Shaping a nanobody to a gamma carbonic anhydrase family protein

How do you grip a surface that is largely greasy, yet broken up by polar groups? That is the problem at this site on our target, a gamma carbonic anhydrase family protein from Aquirhabdus. A helical stretch displays methionines and small aliphatic side chains, while nearby strands and loops mix more hydrocarbon with histidine, glutamine and lysine. Burying hydrocarbon generally pays, but burying a polar group costs energy unless it finds a partner.

Here is the target: MLYCFEEYCPTTTVDSAETAWEGWVADSAAVIGQVRLGQSVSVWFGAVIRGDNALIEIGDFSNIQENSVLHTDAGITLSIGQYVTVGHQVTLHGCQIGDNSLIGINAVILNHAVIGKNCIIGANALIPERMVIPDNSIVMGSPGKIVKPASEAVEAMIRMSALHYAEHCKRFKTGLRIHTFE

And here is the starting nanobody: QVQLQESGGGLVQAGGSLKLSCTASGLTIEYWLMGWFRQIARKKREFVASIEALSGKTNYLDSVKGRFIISRDDAKNTLYLQMNSLKPEDTAVYYCAAAFLSSRPRRASEYHYWGQGTQVTVSS

Folding the sequences together gives this model.
Amino acid sequence: MLYCFEEYCPTTTVDSAETAWEGWVADSAAVIGQVRLGQSVSVWFGAVIRGDNALIEIGDFSNIQENSVLHTDAGITLSIGQYVTVGHQVTLHGCQIGDNSLIGINAVILNHAVIGKNCIIGANALIPERMVIPDNSIVMGSPGKIVKPASEAVEAMIRMSALHYAEHCKRFKTGLRIHTFE
Amino acid sequence: QVQLQESGGGLVQAGGSLKLSCTASGLTIEYWLMGWFRQIARKKREFVASIEALSGKTNYLDSVKGRFIISRDDAKNTLYLQMNSLKPEDTAVYYCAAAFLSSRPRRASEYHYWGQGTQVTVSS
């Protein structure tokens, strides 16, 4: 569901009458207030994106998977680049995530943390406030530590993930229907 | 184009061993959740074992734990399943599968790419 909060409603970056927004937001997801959705962004079941304090922006072809929570504080823009995969049950709070990065399941990324381009944040990782992860990094653990550089194979895997979800959500947009047991 | 190709299946007597292989192309298995599933005719695919990307953490179906060993060789881009102490109930088609990072390695619906399968038959 898309919700306006006071004067703020979620928007898309597609502002041409000739180009439709091709993204999707699941009915059980909540996208609230000051949120900017890029082209072909998908927001999956139970995810919450609450833009009540400051802007939350999500770049093209990015996906926010099931039960993930995106929130921020006044004066702190939460920004997600293009081709980003945010795995299940991720908590993002007031951070910046570079293009073509993957945030592993149940990871937590806190205020003012900066994740570079082409990074993997491992499952269950904690990225503390203000931690800066350079481009092309693989991070694991709580607290997060850089364990190795990301190769071209990592970059390719993350791109495949982003493109997969951008295409896959079209099947949910048209093929999902309510079922009841008699 | 992603391709997963299983091999190493066959006929074996109960108590015997087999080693299945899955060679991958179009992806680098170190960076994927890799799994083995099995299917008896007209039943849902059953989880057997998984190995997580990067960490290499393994998970097993309870009934195969201690008998089956999942492993990978990143240099050969090949996934393995060593099956020991085989029982007739292990008879199935075994599938190699790959997923992006996932919270539910035991669920077949979480896996995006599949091999064609290899038959394992355990005679009593």
């Amino acid at each position: 569901m898309l919700y306006c909060f006071e004067e703020y409603c979620p928007t898309t970056t597609v502002d041409s009458a000739e180009t439709a927004w091709e993204g999707w937001v699941a009915d059980s997801a909540a996208v609230i207030g000051q949120v900017r959705l890029g082209q072909s962004v998908s927001v999956w079941f139970g995810a919450v994106i609450r833009g009540d304090n400051a802007l939350i922006e999500i770049g093209d072809f990015s996906n926010i998977q099931e039960n993930s929570v995106l929130h921020t504080d006044a004066g702190i823009t939460l920004s997600i680049g293009q081709y980003v995969t945010v795995g299940h049950q991720v908590t993002l709070h007031g951070c910046q995530i570079g293009d073509n990065s993957l945030i592993g399941i149940n990871a937590v990324i806190l205020n003012h943390a900066v994740i570079g381009k082409n990074c993997i944040i491992g499952a269950n990782a904690l990225i503390p406030e203000r931690m800066v992860i350079p481009d092309n990094s693989i991070v694991m653990g709580s607290p997060g530590k850089i364990v190795k550089p990301a190769s071209e194979a990592v970059e390719a895997m993350i791109r495949m993930s982003a493109l997969h979800y951008a295409e896959h959500c079209k099947r949910f947009k048209t093929g999902l229907r309510i079922h009841t047991f008699e | 184009q992603v391709q997963l190709q299983e091999s190493g299946g066959g006929l074996v007597q109960a108590g015997g061993s087999l080693k299945l292989s899955c060679t991958a192309s179009g992806l680098t298995i170190e960076y994927w959740l890799m799994g083995w599933f099995r299917q008896i005719a007209r039943k849902k695919r059953e989880f057997v074992a998984s190995i997580e990307a990067l960490s290499g953490k393994t998970n097993y179906l309870d009934s195969v734990k201690g008998r089956f060993i999942i492993s990978r060789d990143d240099a050969k881009n090949t996934l393995y399943l060593q099956m020991n102490s085989l029982k007739p109930e292990d008879t199935a088609v075994y599938y190699c599968a790959a997923a992006f990072l996932s919270s539910r390695p035991r669920r077949a619906s979480e896996y995006h790419y599949w091999g064609q399968g290899t038959q394992v038959t355990v005679s009593s």

Numbering runs sequentially along each chain and follows no antibody scheme. All the structures and binding effects here are computed, and none is measured.

At the start, the binder's Tyr31 and Trp32 in CDR1, and Phe100, His112 and Tyr113 in CDR3, lie along the target helix. Its Leu54 in CDR2 rests on target Ile120 and Ile138, and its Glu30 forms a salt bridge with target Lys148. Every edit is on the binder, and each mutant is built from and compared with the baseline, the best design so far.

We begin with Leu101 to Arg, which is predicted to diminish binding. The leucine sits against target Leu102, whereas the arginine mutant cannot be placed reliably. A charge probably suits this hydrocarbon patch poorly, and leucine stays.

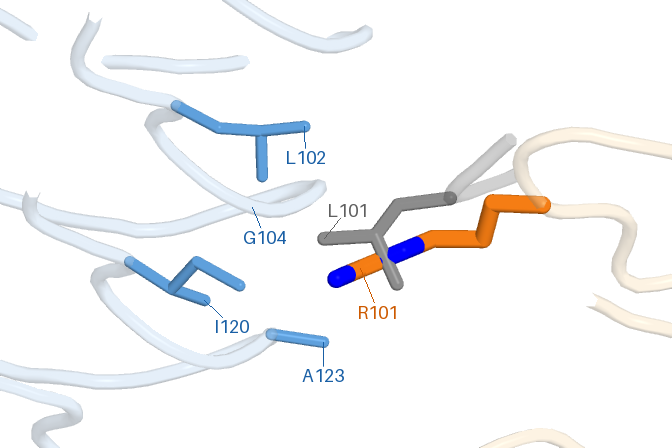
Leu101 to Arg, with the old side chain in gray, the new one in orange, and target Leu102, Ile120 and Ala123 in blue. Here and below, any dashes link polar atoms that lie close in one sampled model; only those that persist from model to model count as bonds in the text.

With Ser102 to Ala, computed binding holds about level. Serine only grazes target His88 and Ile105, while alanine makes a backbone hydrogen bond to that histidine. The new bond brings no evident gain, so the baseline stands.

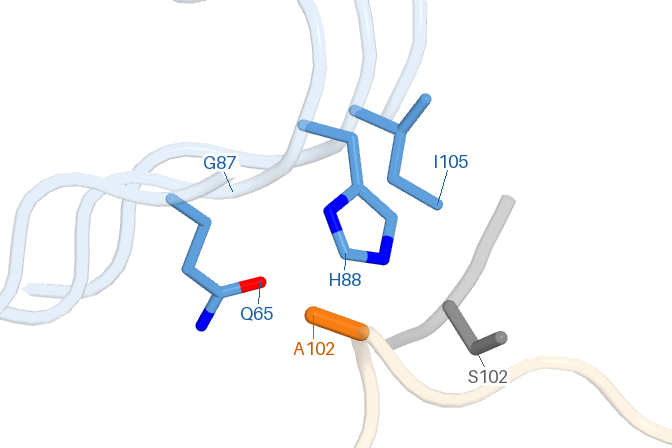
Ser102 to Ala beside target Gln65, His88 and Ile105.

Changing Phe100 to Leu decreases predicted affinity. The ring spans target Met157, Met160, Ser161 and His164, and with leucine no dependable binding arrangement emerges. Leucine is hydrophobic too, so the ring's broad, flat face may be what counts. We keep phenylalanine.

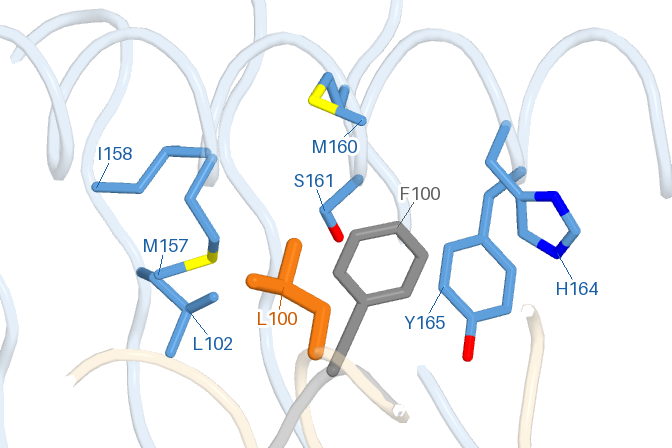
Phe100 to Leu, laid onto the earlier design's pose, with target Met157, Met160, Ser161 and His164.

The next mutant combines Ala53 to Gly with Arg104 to Tyr, and computed binding goes up sharply. Position 53 has no lasting contact before or after, and Arg104 has none either. Tyr104, however, lies against target His88 and Ile105 and hydrogen bonds to target Gln89. Nearby, binder Glu110 now touches and hydrogen bonds to target His88, and binder Ser102 takes over from Leu101 against target Leu102.

A ring with a polar tip suits such a mixed patch, making tyrosine a plausible contributor, but neither edit is tested alone. Both enter the baseline.

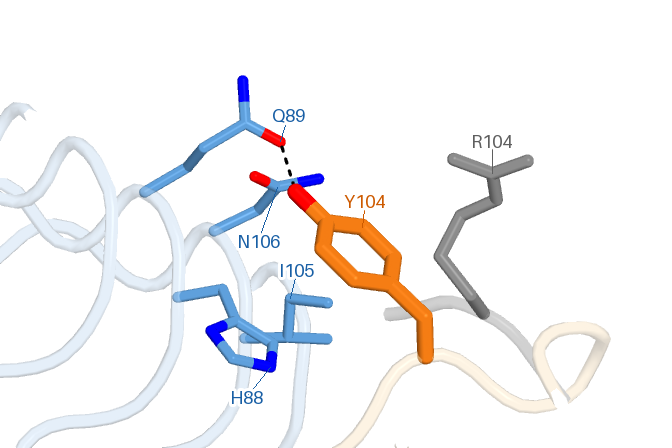
Arg104 to Tyr with target His88, Gln89 and Ile105.

Tyr31 to Val is predicted to boost binding. In the current baseline, tyrosine hydrogen bonds to target Ser151 and covers target Ala153 and Val154. Valine gives up the bond but keeps both nonpolar contacts, while binder Leu54 reaches target Val154 and binder Ser55 reaches target Met140. Perhaps the smaller residue lets CDR2 settle closer. Valine is carried forward.

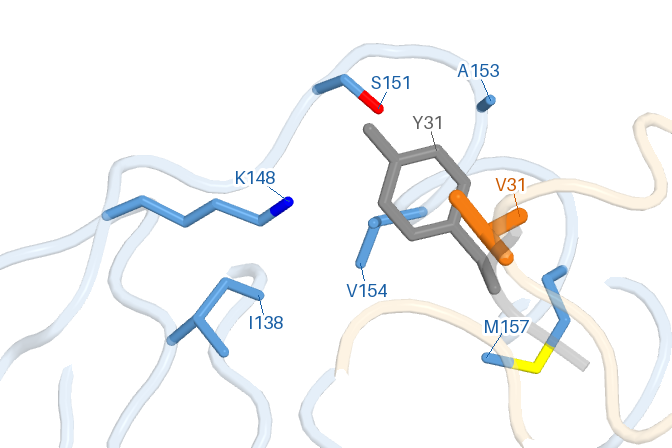
Tyr31 to Val near target Ser151, Ala153 and Val154.

For Ser55 to Glu, predicted affinity is essentially unchanged. Either side chain touches target Met140. The Glu30 salt bridge disappears, as does the packing of binder Leu54 on target Val154 and of binder Glu110 on target His88, apparently at little net cost. Serine remains.

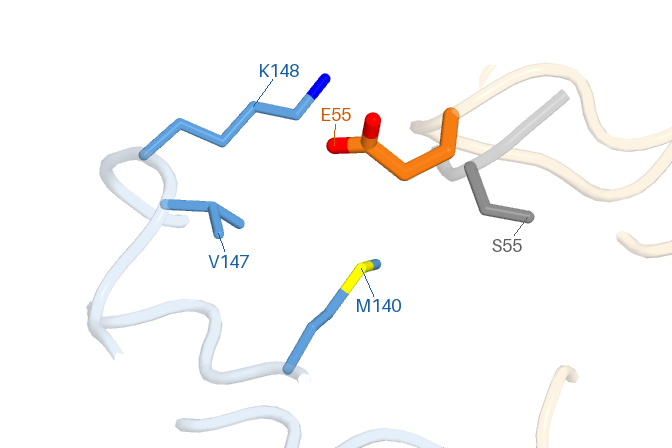
Ser55 to Glu with target Met140, Val147 and Lys148.

When we change Ser103 to Leu, computed binding goes down steeply. Serine just brushes target Ile105, whereas leucine presses against it and target Ala123. Meanwhile the salt bridge opens, and binder Leu54 and Ser55 lose target Val154 and Met140, respectively. The extra bulk may shift the whole nanobody, buying local contact at the expense of overall fit. The edit is dropped.

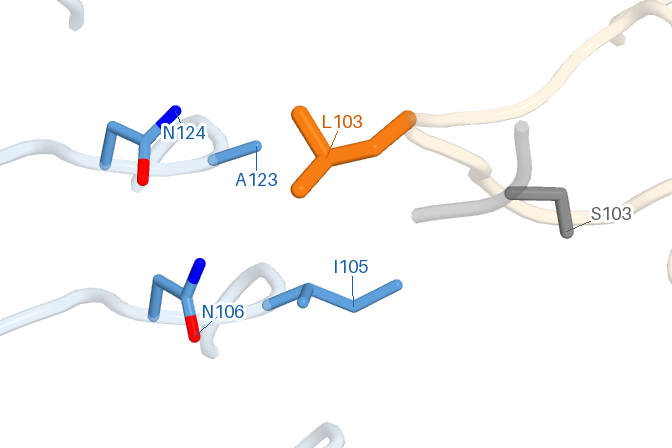
Ser103 to Leu, with the old binder laid onto the new pose, beside target Ile105 and Ala123.

Trp32 to Phe makes little difference to predicted affinity. Both rings cover target Met157 and Met160, so the smaller one seems sufficient. Binder Val31 picks up target Met157 and the salt bridge is lost. The baseline keeps tryptophan.

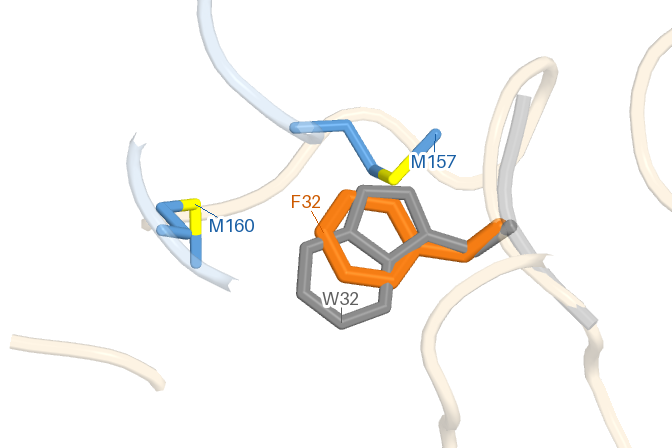
Trp32 to Phe against target Met157 and Met160.

Now Ser102 to Ala returns on the newer baseline, and computed binding again stays about the same. This time both residues contact target Leu102, suggesting that the hydroxyl is dispensable. The mutant also lacks the salt bridge, and it is not adopted.

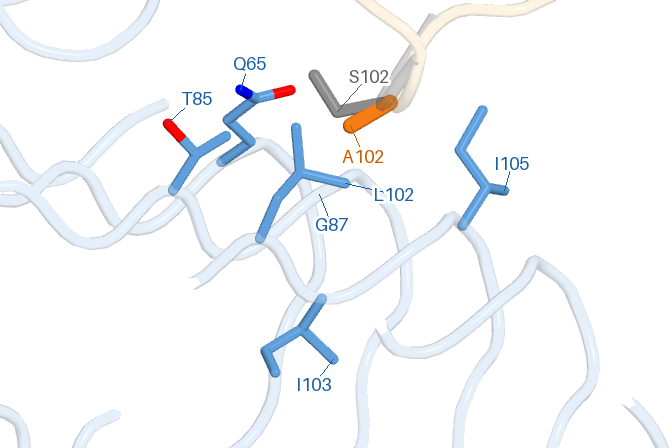
Ser102 to Ala with target Gln65, Thr85 and Leu102.

Pairing Val31 to Tyr with Leu54 to Gln is predicted to diminish binding greatly. In the baseline, valine meets target Ala153 and Val154, and leucine meets target Ile138 and Val154. The mutant has no trustworthy placement. It undoes a favorable edit and puts an amide at a greasy spot, and either could contribute. Neither is kept.

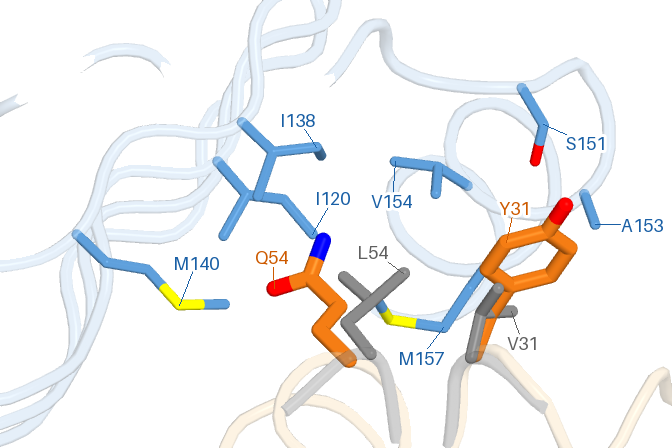
Val31 to Tyr and Leu54 to Gln, laid onto the earlier design's pose, with target Ile138, Ala153 and Val154.

Ser102 to Arg brings a large decrease in predicted affinity. Serine's contact with target Leu102 vanishes, and arginine finds no stable partner. The salt bridge goes too, along with packing by binder Ser55 and Glu110. Since alanine is tolerated, length or charge is the likely trouble, and we stay with serine.

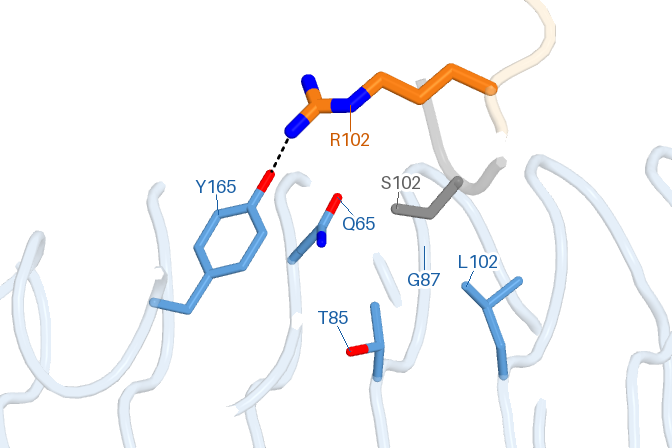
Ser102 to Arg among target Gln65, Leu102 and Tyr165.

Take Leu54 to Met together with Phe100 to Ile, and computed binding goes far down. Leucine's contacts with target Ile138 and Val154, and the ring's hold on the helix, give way to a complex too uncertain to interpret. That agrees with the earlier loss of this ring, although methionine may share the blame. The baseline is unchanged.

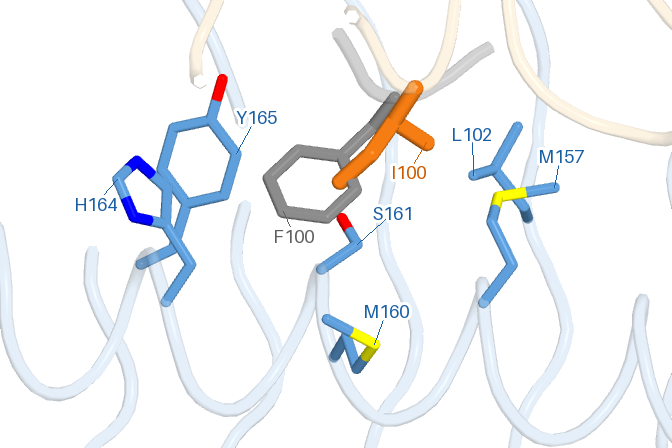
Phe100 to Ile with target Met157, Met160, Ser161 and His164.

Val31 to Ile decreases predicted affinity substantially. Isoleucine retains target Ala153 and Val154 and adds target Met157, but binder Thr28, Leu54 and Ser55 lose target Ala153, Val154 and Met140, respectively. Like tyrosine, it may hold CDR2 away, though the contacts don't fully explain so large a penalty for one carbon. Valine stays.

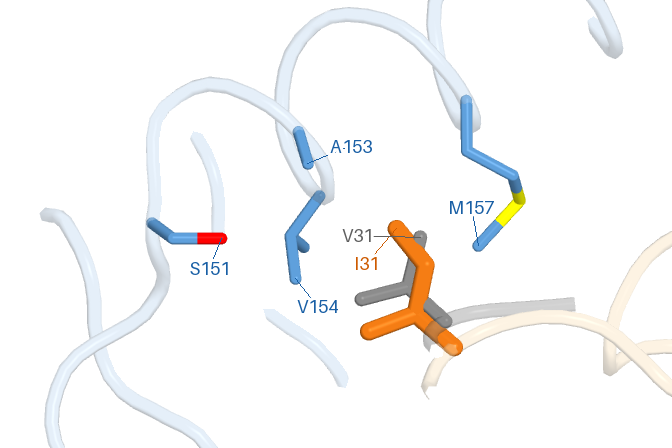
Val31 to Ile beside target Ala153, Val154 and Met157.

With Trp32 to Tyr, computed binding scarcely moves. Tyrosine keeps target Met157 but lets go of target Met160, and the salt bridge is absent. Possibly in compensation, binder Val31 reaches target Met157 and binder Ser102 hydrogen bonds to target Gln65. Tryptophan is retained.

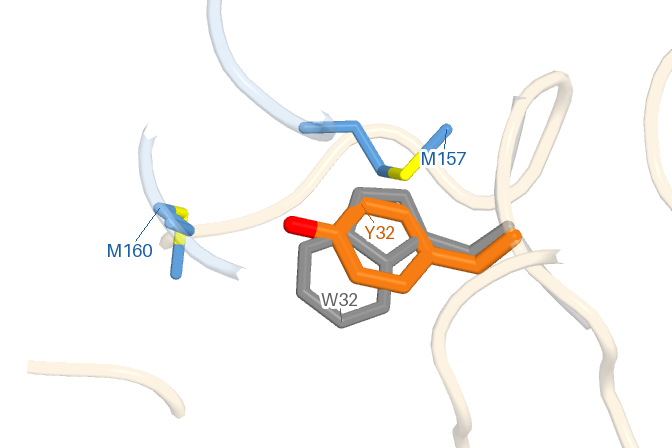
Trp32 to Tyr with target Met157 and Met160.

The combination of Thr28 to Gly and Leu54 to Ile is predicted to diminish binding severely. Glycine forfeits threonine's contact with target Ala153. Isoleucine keeps target Ile138 but trades target Val154 for Met140, and the salt bridge breaks. A looser CDR1 or the altered branching at 54 could be responsible, and we cannot separate them. Both are set aside.

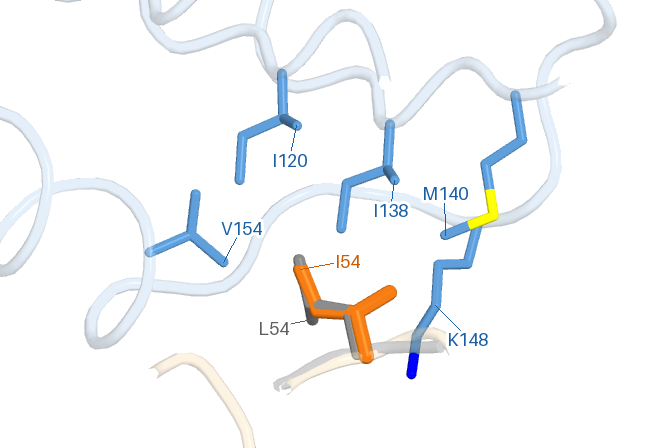
Leu54 to Ile near target Ile138, Met140 and Val154.

Changing His112 to Val increases predicted affinity. Histidine both touches and hydrogen bonds to target His164, while valine simply rests against it. The contacts alone don't explain the gain, but perhaps that bond fails to repay the cost of stripping water from the binder's histidine. Valine joins the baseline.

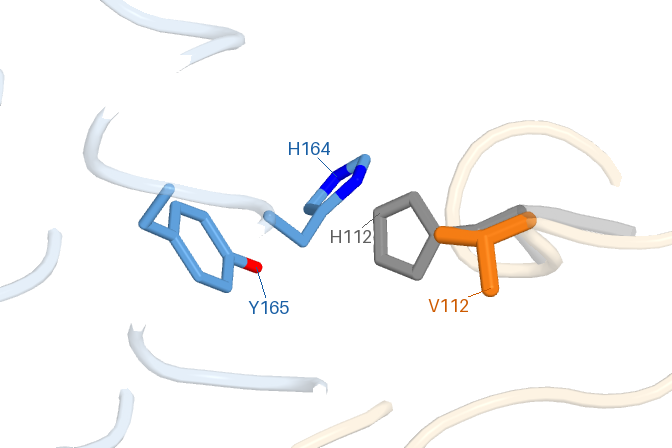
His112 to Val beside target His164 and Tyr165.

That mutant is the best design overall, with predicted binding far above that of the start. It carries Tyr31 to Val, Ala53 to Gly, Arg104 to Tyr and His112 to Val, and its interface is modelled with confidence.

Here is its sequence: QVQLQESGGGLVQAGGSLKLSCTASGLTIEVWLMGWFRQIARKKREFVASIEGLSGKTNYLDSVKGRFIISRDDAKNTLYLQMNSLKPEDTAVYYCAAAFLSSYPRRASEYVYWGQGTQVTVSS

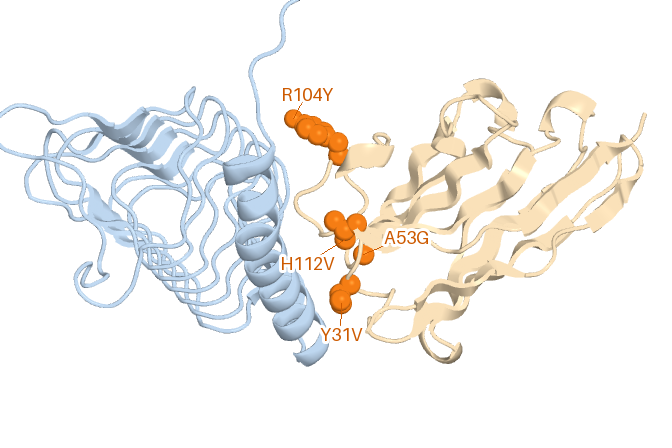
The whole final complex, with the target in pale blue, the binder in pale orange, and side chains that differ from the start as orange spheres.

So what does this target want from a binder? Along its helix, the predictions favor closely fitted hydrophobic cover: phenylalanine at binder position 100, valines at 31 and 112, and a ring at 32, where tryptophan, phenylalanine and tyrosine fare alike. At the target loop bearing His88 and Gln89, they favor binder Tyr104, tested only alongside Gly53. They also support keeping binder Leu54 against target Ile138 and Val154, though its replacements always come with another edit.

The predictions argue against arginine at binder positions 101 and 102, bulk at 103, side chains larger than valine at 31, and aliphatic substitutes at 100. The Glu30 salt bridge can vanish with little change in computed binding, and two favorable edits actually give up a hydrogen bond. On this surface, the predictions reward side chains that fit more reliably than side chains that merely add contacts.